# Fitting a nanobody to a DUF2188 domain-containing protein

The surface this nanobody covered on its target, a DUF2188 domain-containing protein, spanned one face of a helix, the neighbouring strands and their acidic loops.

Target sequence: MKKKLDDVWTVVYKDHDEEPMAFSYYSKTDAEIAKQTIEKSNGTQLVNEKEEVVGHIHLDWVYLIQGRLIKTD

Starting nanobody: QVQLQESGGGLVQAGGSLRLSCAASGTTLRIYDMGWYRQAPGKEREFVATISRGGSTNYADSVKGRFTISRDNAKNTVYLQMNSLKPEDTAVYYCAVSFPLRPSGSYALYYWGQGTQVTVSS

Predicted starting complex, target first:
């Protein structure tokens, strides 16, 4: 059986006041770590690069989804 | 938990070079943006350099051409090569990791190391 080198692992999440966002990784392990990182941020302060508080994270949901990257043309 | 440990600081004469290292434990660095910041006595902490998880770099104007940030994901380490050091580079240098969570680029989970002292004498 051929390896599926085009498999991607996408973490999709909804911060309550924001539109949903996603990060995709070729490594399932990286995606799992990213999902845990996002989950741990729930209820924490958001900061900018100057360490100024600009808000708080309020997650409605976080999912890890297996997908496939399809190259067109 | 993510823990960051800086090393490589010390006393150096103006015009000299140092290489700082920041070793991470408790996670893999390849999913994070990384940065170096510094704080001189009596001053606010300031941005020095960043490297994205994709390898893109950005530098403060005061260090462009003299400092180089790099990462070695296999060693779970980020580096700052500092050349042509000046007395005004004297500061405690901190490495930091961040993970942008909003389309605006705002970060959560901003972890800091303990810092390493760099002293540049004239």
């Amino acid at each position: 059986m051929k390896k599926k080198l085009d498999d991607v692992w996408t973490v999709v999440y909804k911060d309550h006041d924001e539109e949903p966002m996603a990060f995709s990784y070729y490594s399932k392990t990286d995606a799992e770590i990213a999902k845990q990182t996002i989950e741990k941020s729930n209820g924490t302060q958001l900061v900018n690069e100057k360490e100024e508080v600009v808000g708080h994270i309020h997650l409605d949901w976080v999912y890890l989804i297996q997908g496939r990257l399809i190259k067109t043309d | 938990q993510v823990q960051l440990q800086e090393s490589g600081g010390g006393l150096v004469q103006a015009g000299g070079s140092l290489r700082l290292s920041c070793a991470a434990s408790g996670t893999t660095l390849r999913i994070y943006d990384m940065g170096w910041y510094r704080q001189a006595p009596g001053k606010e902490r300031e941005f020095v350099a960043t490297i994205s998880r994709g390898g893109s770099t950005n530098y403060a104007d005061s260090v462009k051409g003299r400092f180089t940030i790099s990462r070695d994901n296999a060693k779970n380490t980020v580096y700052l090569q500092m050349n042509s050091l000046k007395p005004e580079d004297t500061a405690v240098y901190y490495c930091a990791v961040s993970f942008p969570l909003r389309p605006s680029g705002s970060y959560a989970l901003y972890y800091w190391g303990q810092g390493t002292q760099v002293t540049v004498s004239s």

Numbering runs sequentially along each chain and follows no antibody scheme. All structures and binding changes came from a model's predictions, and none was measured.

At the start, the binder's CDR1 lay along the target helix from D30 to T37. CDR3 reached across to target Y13, F23 and V47, and framework residues met target E51.

## The helix face and nearby strands

The first variant, R30G/S106R, was less likely to bind than the starting design, by the model. Binder R30 had formed a salt bridge with target D30, while S106 had grazed target L46 and V47. Glycine cannot keep that bridge, and arginine may have been awkward beside hydrophobic residues, but the variant could not be placed reliably enough to check either idea.

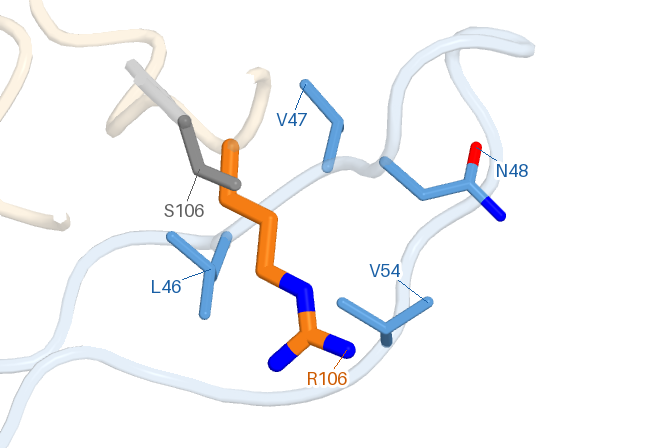
S106R near target L46, V47, N48 and V54, with the old side chain gray, the new one orange and target residues blue. Dashes in these pictures mark polar contacts in a single prediction; the text follows the consensus of the predictions, so the two can differ.

F99L/Y110L came out far ahead in the prediction and became the best design so far. Binder F99 had rested against target F23, A34, T37 and I38, whereas leucine only brushed T37 and I38. At binder position 110, contact moved from target V47 to T37 and S41 on the helix. A better fit there may have outweighed the thinner packing at 99, although neither replacement was tried alone.

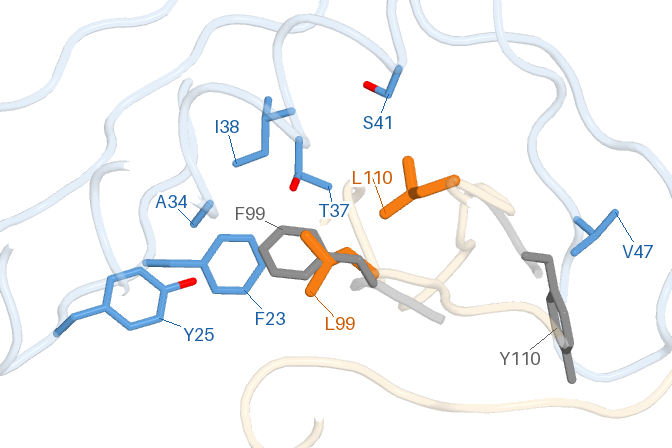
F99L/Y110L with target F23, T37, I38, S41 and V47.

## CDR3 across the strands

Built on that design, L101I/Y111R was a much poorer predicted binder. Binder L101 had nestled against target Y13 and I57, with a backbone hydrogen bond to Y13, while Y111 had only skimmed the helix. Isoleucine branches closer to the backbone and may have fitted badly, but there was no trustworthy pose to show it.

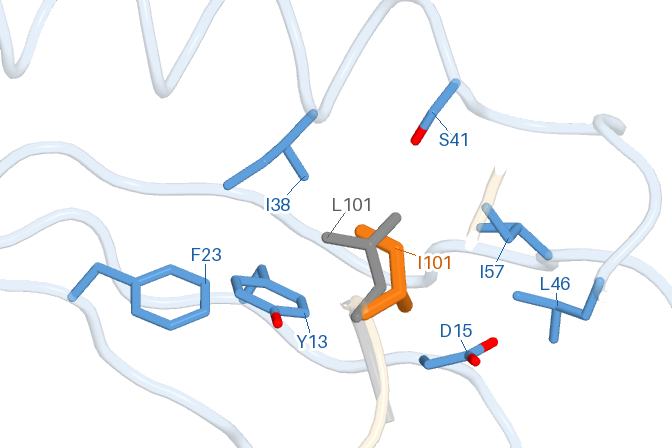
L101I among target Y13, F23, I38, L46 and I57.

G105E alone fell far behind in the prediction. Binder G105 had made no stable target contact, and the variant's placement was uncertain, so contacts did not explain the result. The loop may have relied on glycine's flexibility in this sequence context.

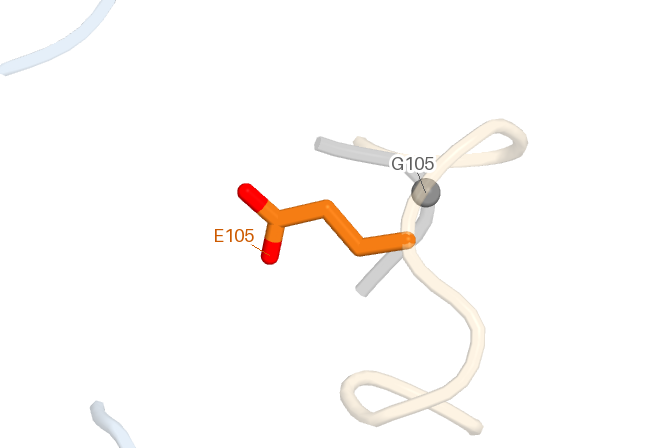
G105E, with no target residue near enough to draw.

R102D/L110D was much less likely to bind, by the model. Binder R102 had formed salt bridges with target D15 and E18 and a hydrogen bond to the H56 backbone, while binder L110 had leaned on the helix. No dependable pose emerged. Aspartate would plausibly be repelled by the acidic pair at one site and pack poorly at the other.

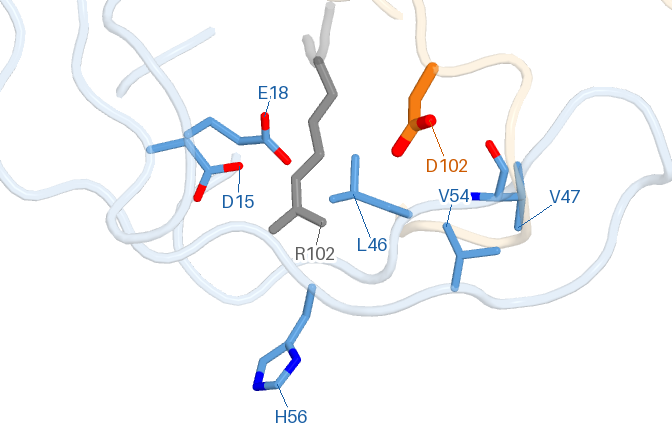
R102D laid onto the earlier design's pose, near target D15, E18, L46 and H56.

## Around target F23 and M21

L99F/S106A was a better predicted binder and was carried forward. The restored phenylalanine lay against target F23, T37 and I38, where leucine had made little contact. Binder A106 touched the target only lightly, as serine had, and binder L101 gained packing against target L46. The aromatic ring seemed the likelier contributor, though the pair was not separated.

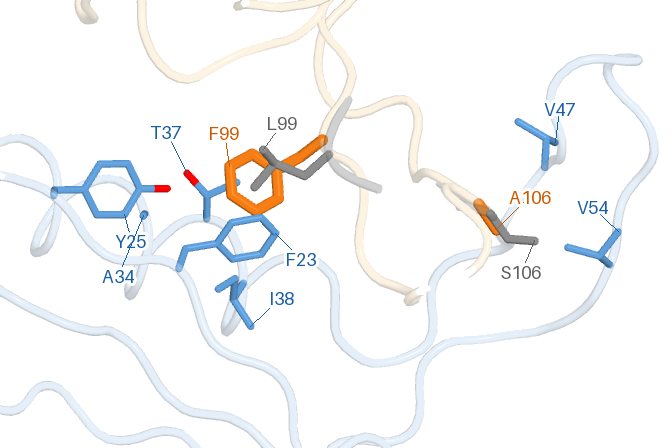
L99F/S106A with target F23, T37, I38, V47 and V54.

R53S came out ahead in the prediction and was also kept. This CDR2 arginine had just reached target F23 and Y25, and serine made no lasting contact. Elsewhere, binder Y111 gained a hydrogen bond to target K40. Removing a long, charged side chain with no acidic partner on the target may have let the interface settle.

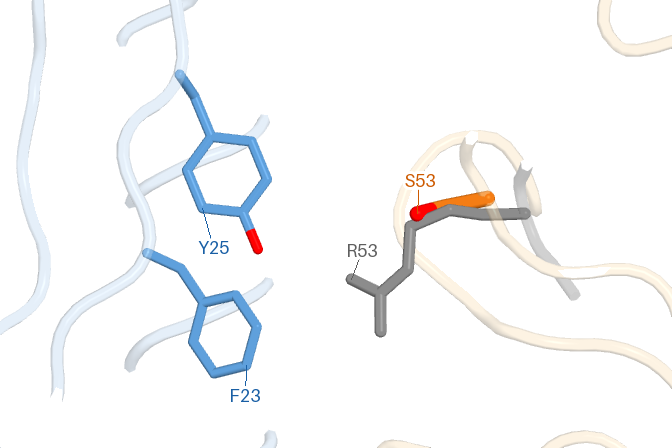
R53S beside target F23 and Y25.

With P100A/P103R/A106S, the model found binding much less likely. Binder P100 had sat against target F23, which alanine hardly reached. Binder R103 kept proline's contact with target M21 and added a salt bridge to E19 and a hydrogen bond to the P20 backbone, while position 106 stayed peripheral. The new polar bonds apparently could not offset the lost packing or the lost stiffness of the prolines.

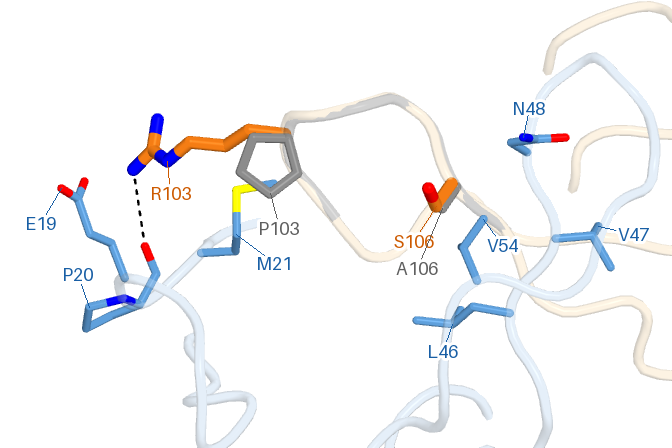
P103R and A106S with target E19, P20, M21, L46 and V47.

## The acidic patch and the surface around target L46

R102Y/A106I/A108Y landed far behind the best design so far in the prediction. Binder I106 packed against target L46 and V54, and Y108 against target T37, K40, S41 and T44, where the alanines had made only glancing contact. Binder Y102 hydrogen-bonded to target D15 but gave up arginine's salt bridges. Extra packing was perhaps no substitute for charge pairing.

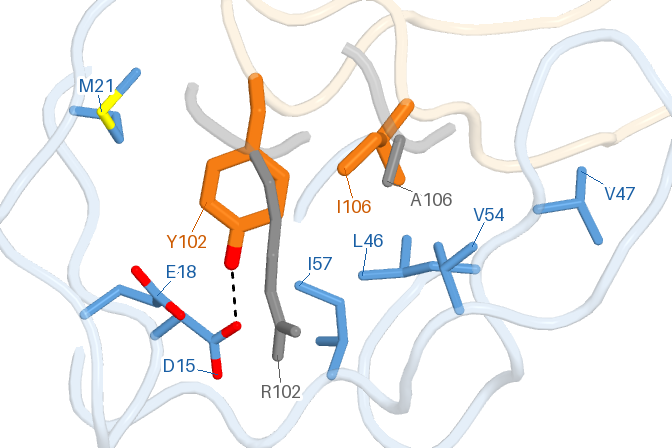
R102Y and A106I with target D15, E18, M21, L46 and V54.

G105E, tried alone on the updated design, gave a much poorer predicted binder. Where glycine had no steady partner, glutamate merely brushed target V47. It may have cost loop freedom while gaining almost nothing in return.

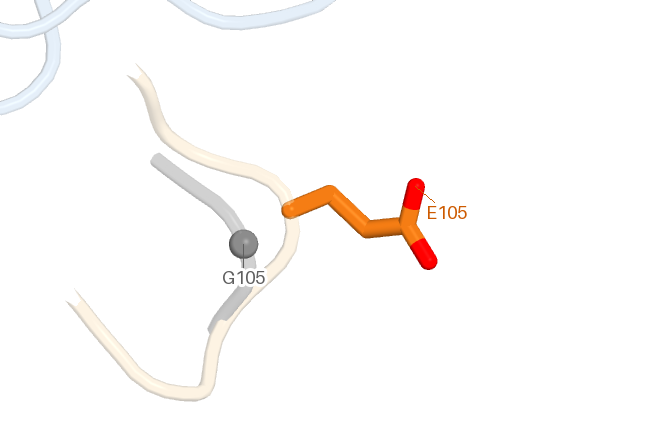
G105E, with no target residue within drawing distance.

P100A/A106P was far less likely to bind, according to the model. Binder P106 packed more closely than alanine on target L46 and V54, but A100 again loosened the contact with target F23. Binder L101 also lost target L46, and R102 lost its bond to the target H56 backbone, suggesting that relocating a proline had distorted the loop.

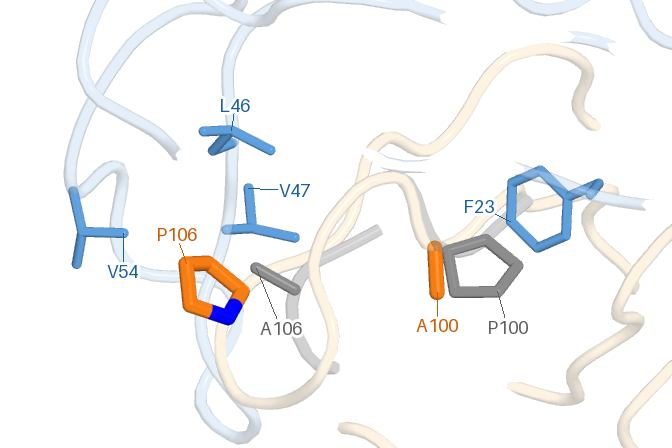
P100A/A106P with target F23, L46, V47 and V54.

The prediction put Y32M/F99I/R102H far behind. Binder M32 still touched target T37 but lacked tyrosine's hydrogen bond, and I99 kept target T37 while losing F23 and I38. Binder H102 hydrogen-bonded to target D15, but histidine is mostly neutral and the salt bridges disappeared. Any of these losses could have mattered.

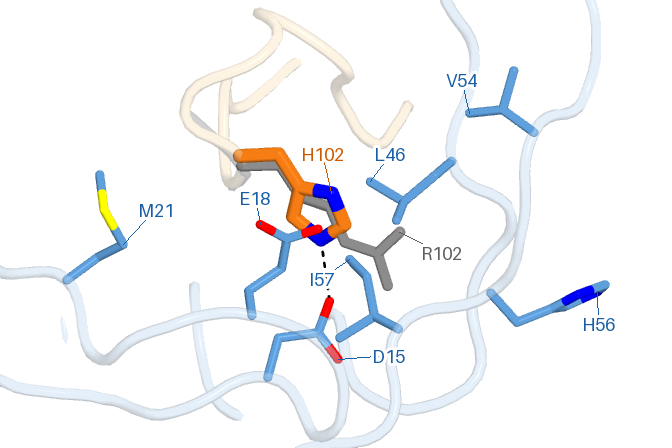
R102H near target D15, E18, L46 and H56.

## The loop around target E49 and the CDR3 turn

S98L/P103M/G105E was more likely to bind, by the model, and became the best design so far. Binder position 98 made no steady target contact before or after, and M103 lay against target M21 as proline had. Binder E105 now packed against target N48 and E49 and hydrogen-bonded to the E49 backbone, despite the nearby like charge. The binder's framework Y37 and F47 also gained contact with E49.

Since G105E alone had twice done badly, its companions may have reshaped the loop to accommodate it, or supplied the benefit themselves.

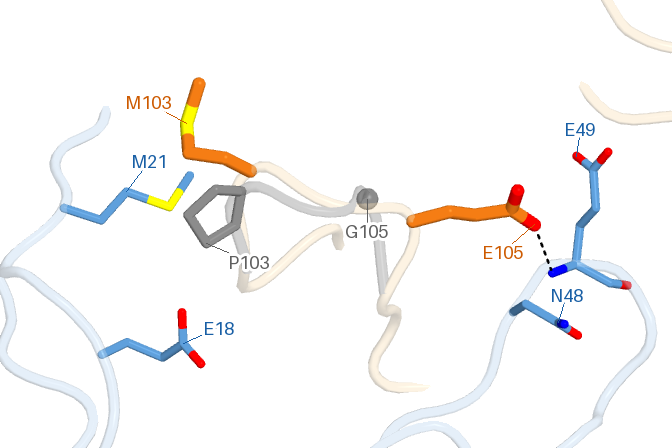
P103M and G105E with target E18, M21, N48 and E49.

Y107K/L109P made a much poorer predicted binder. Binder K107 kept the backbone hydrogen bond with target V47 but lost tyrosine's packing on N48 and E49. Binder P109 retained target V47 but not E51, and framework Y37 and F47 let go of target E49. The aromatic ring and the leucine had probably helped hold this target loop against the nanobody.

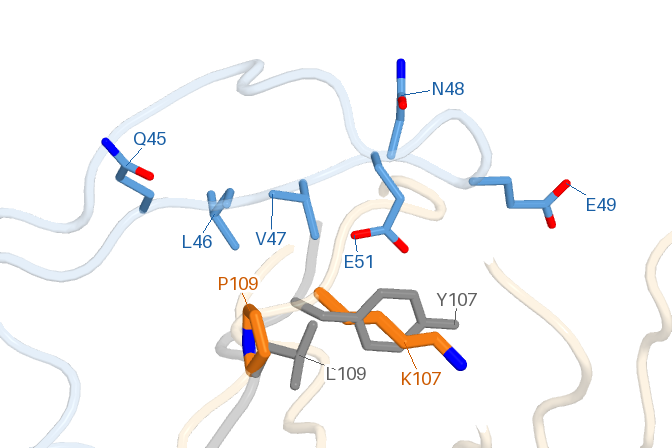
Y107K/L109P with target V47, N48, E49 and E51.

P100R came out far behind in the prediction. Arginine only grazed target F23, where proline had packed, and binder Y37 and F47 again lost target E49. This single replacement showed that position 100 mattered to the model, probably because proline supplied both a compact nonpolar surface and a fixed backbone bend.

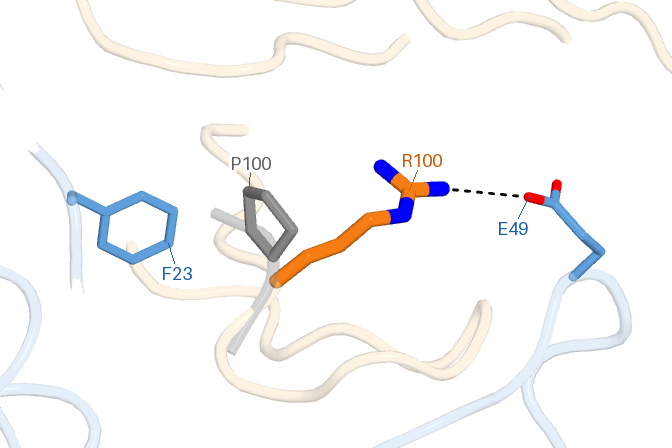
P100R with target F23 and E49.

A106W/Y107F was much less likely to bind, by the model. Binder W106 extended alanine's contact with target L46 to V54 and G55, and F107 kept tyrosine's contacts with target V47, N48 and E49. However, binder T50 and N58 in CDR2 lost contacts with E49. Either tryptophan's bulk or the missing hydroxyl may have shifted that edge of the interface.

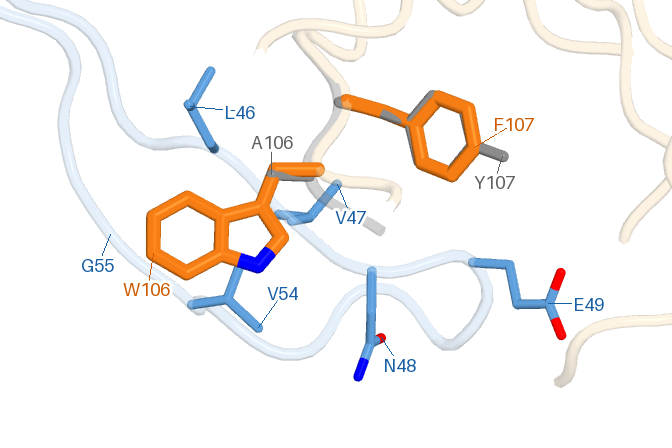
A106W/Y107F with target L46, V47, N48, E49, V54 and G55.

## The whole interface

The best design overall carried R53S/S98L/P103M/G105E/S106A/Y110L and was a far better predicted binder than the starting nanobody.

Final sequence: QVQLQESGGGLVQAGGSLRLSCAASGTTLRIYDMGWYRQAPGKEREFVATISSGGSTNYADSVKGRFTISRDNAKNTVYLQMNSLKPEDTAVYYCAVLFPLRMSEAYALLYWGQGTQVTVSS

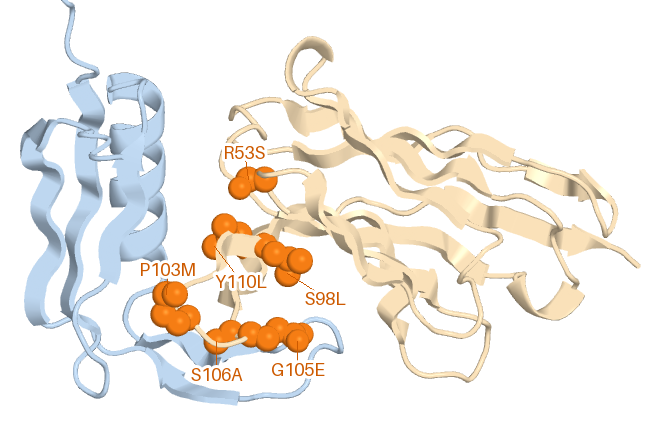
The final complex, with the target pale blue, the binder pale orange and side chains that differ from the start as orange spheres.

The predictions favored a hydrophobic CDR3 centre: aromatic F99 between target F23 and the helix, compact P100 on F23, and L101 against target Y13 and I57. Next to these, they favored a positive R102 paired with target D15 and E18. Along the target helix, the preferred design used binder R30 for a salt bridge, Y32 for a hydrogen bond and L110 for packing. Around target V47 to E51, it used aromatic Y107 and aliphatic L109, backed by the binder's framework and CDR2.

Small residues were preferred at binder positions 53 and 106, and E105 was favored only alongside L98 and M103. The predictions went against variants that replaced P100, removed the positive charge at 102 or put bulk at 106, though most of those changes came in combinations. New contacts generally did not pay when they cost the existing salt bridges or the packing on target F23 and E49.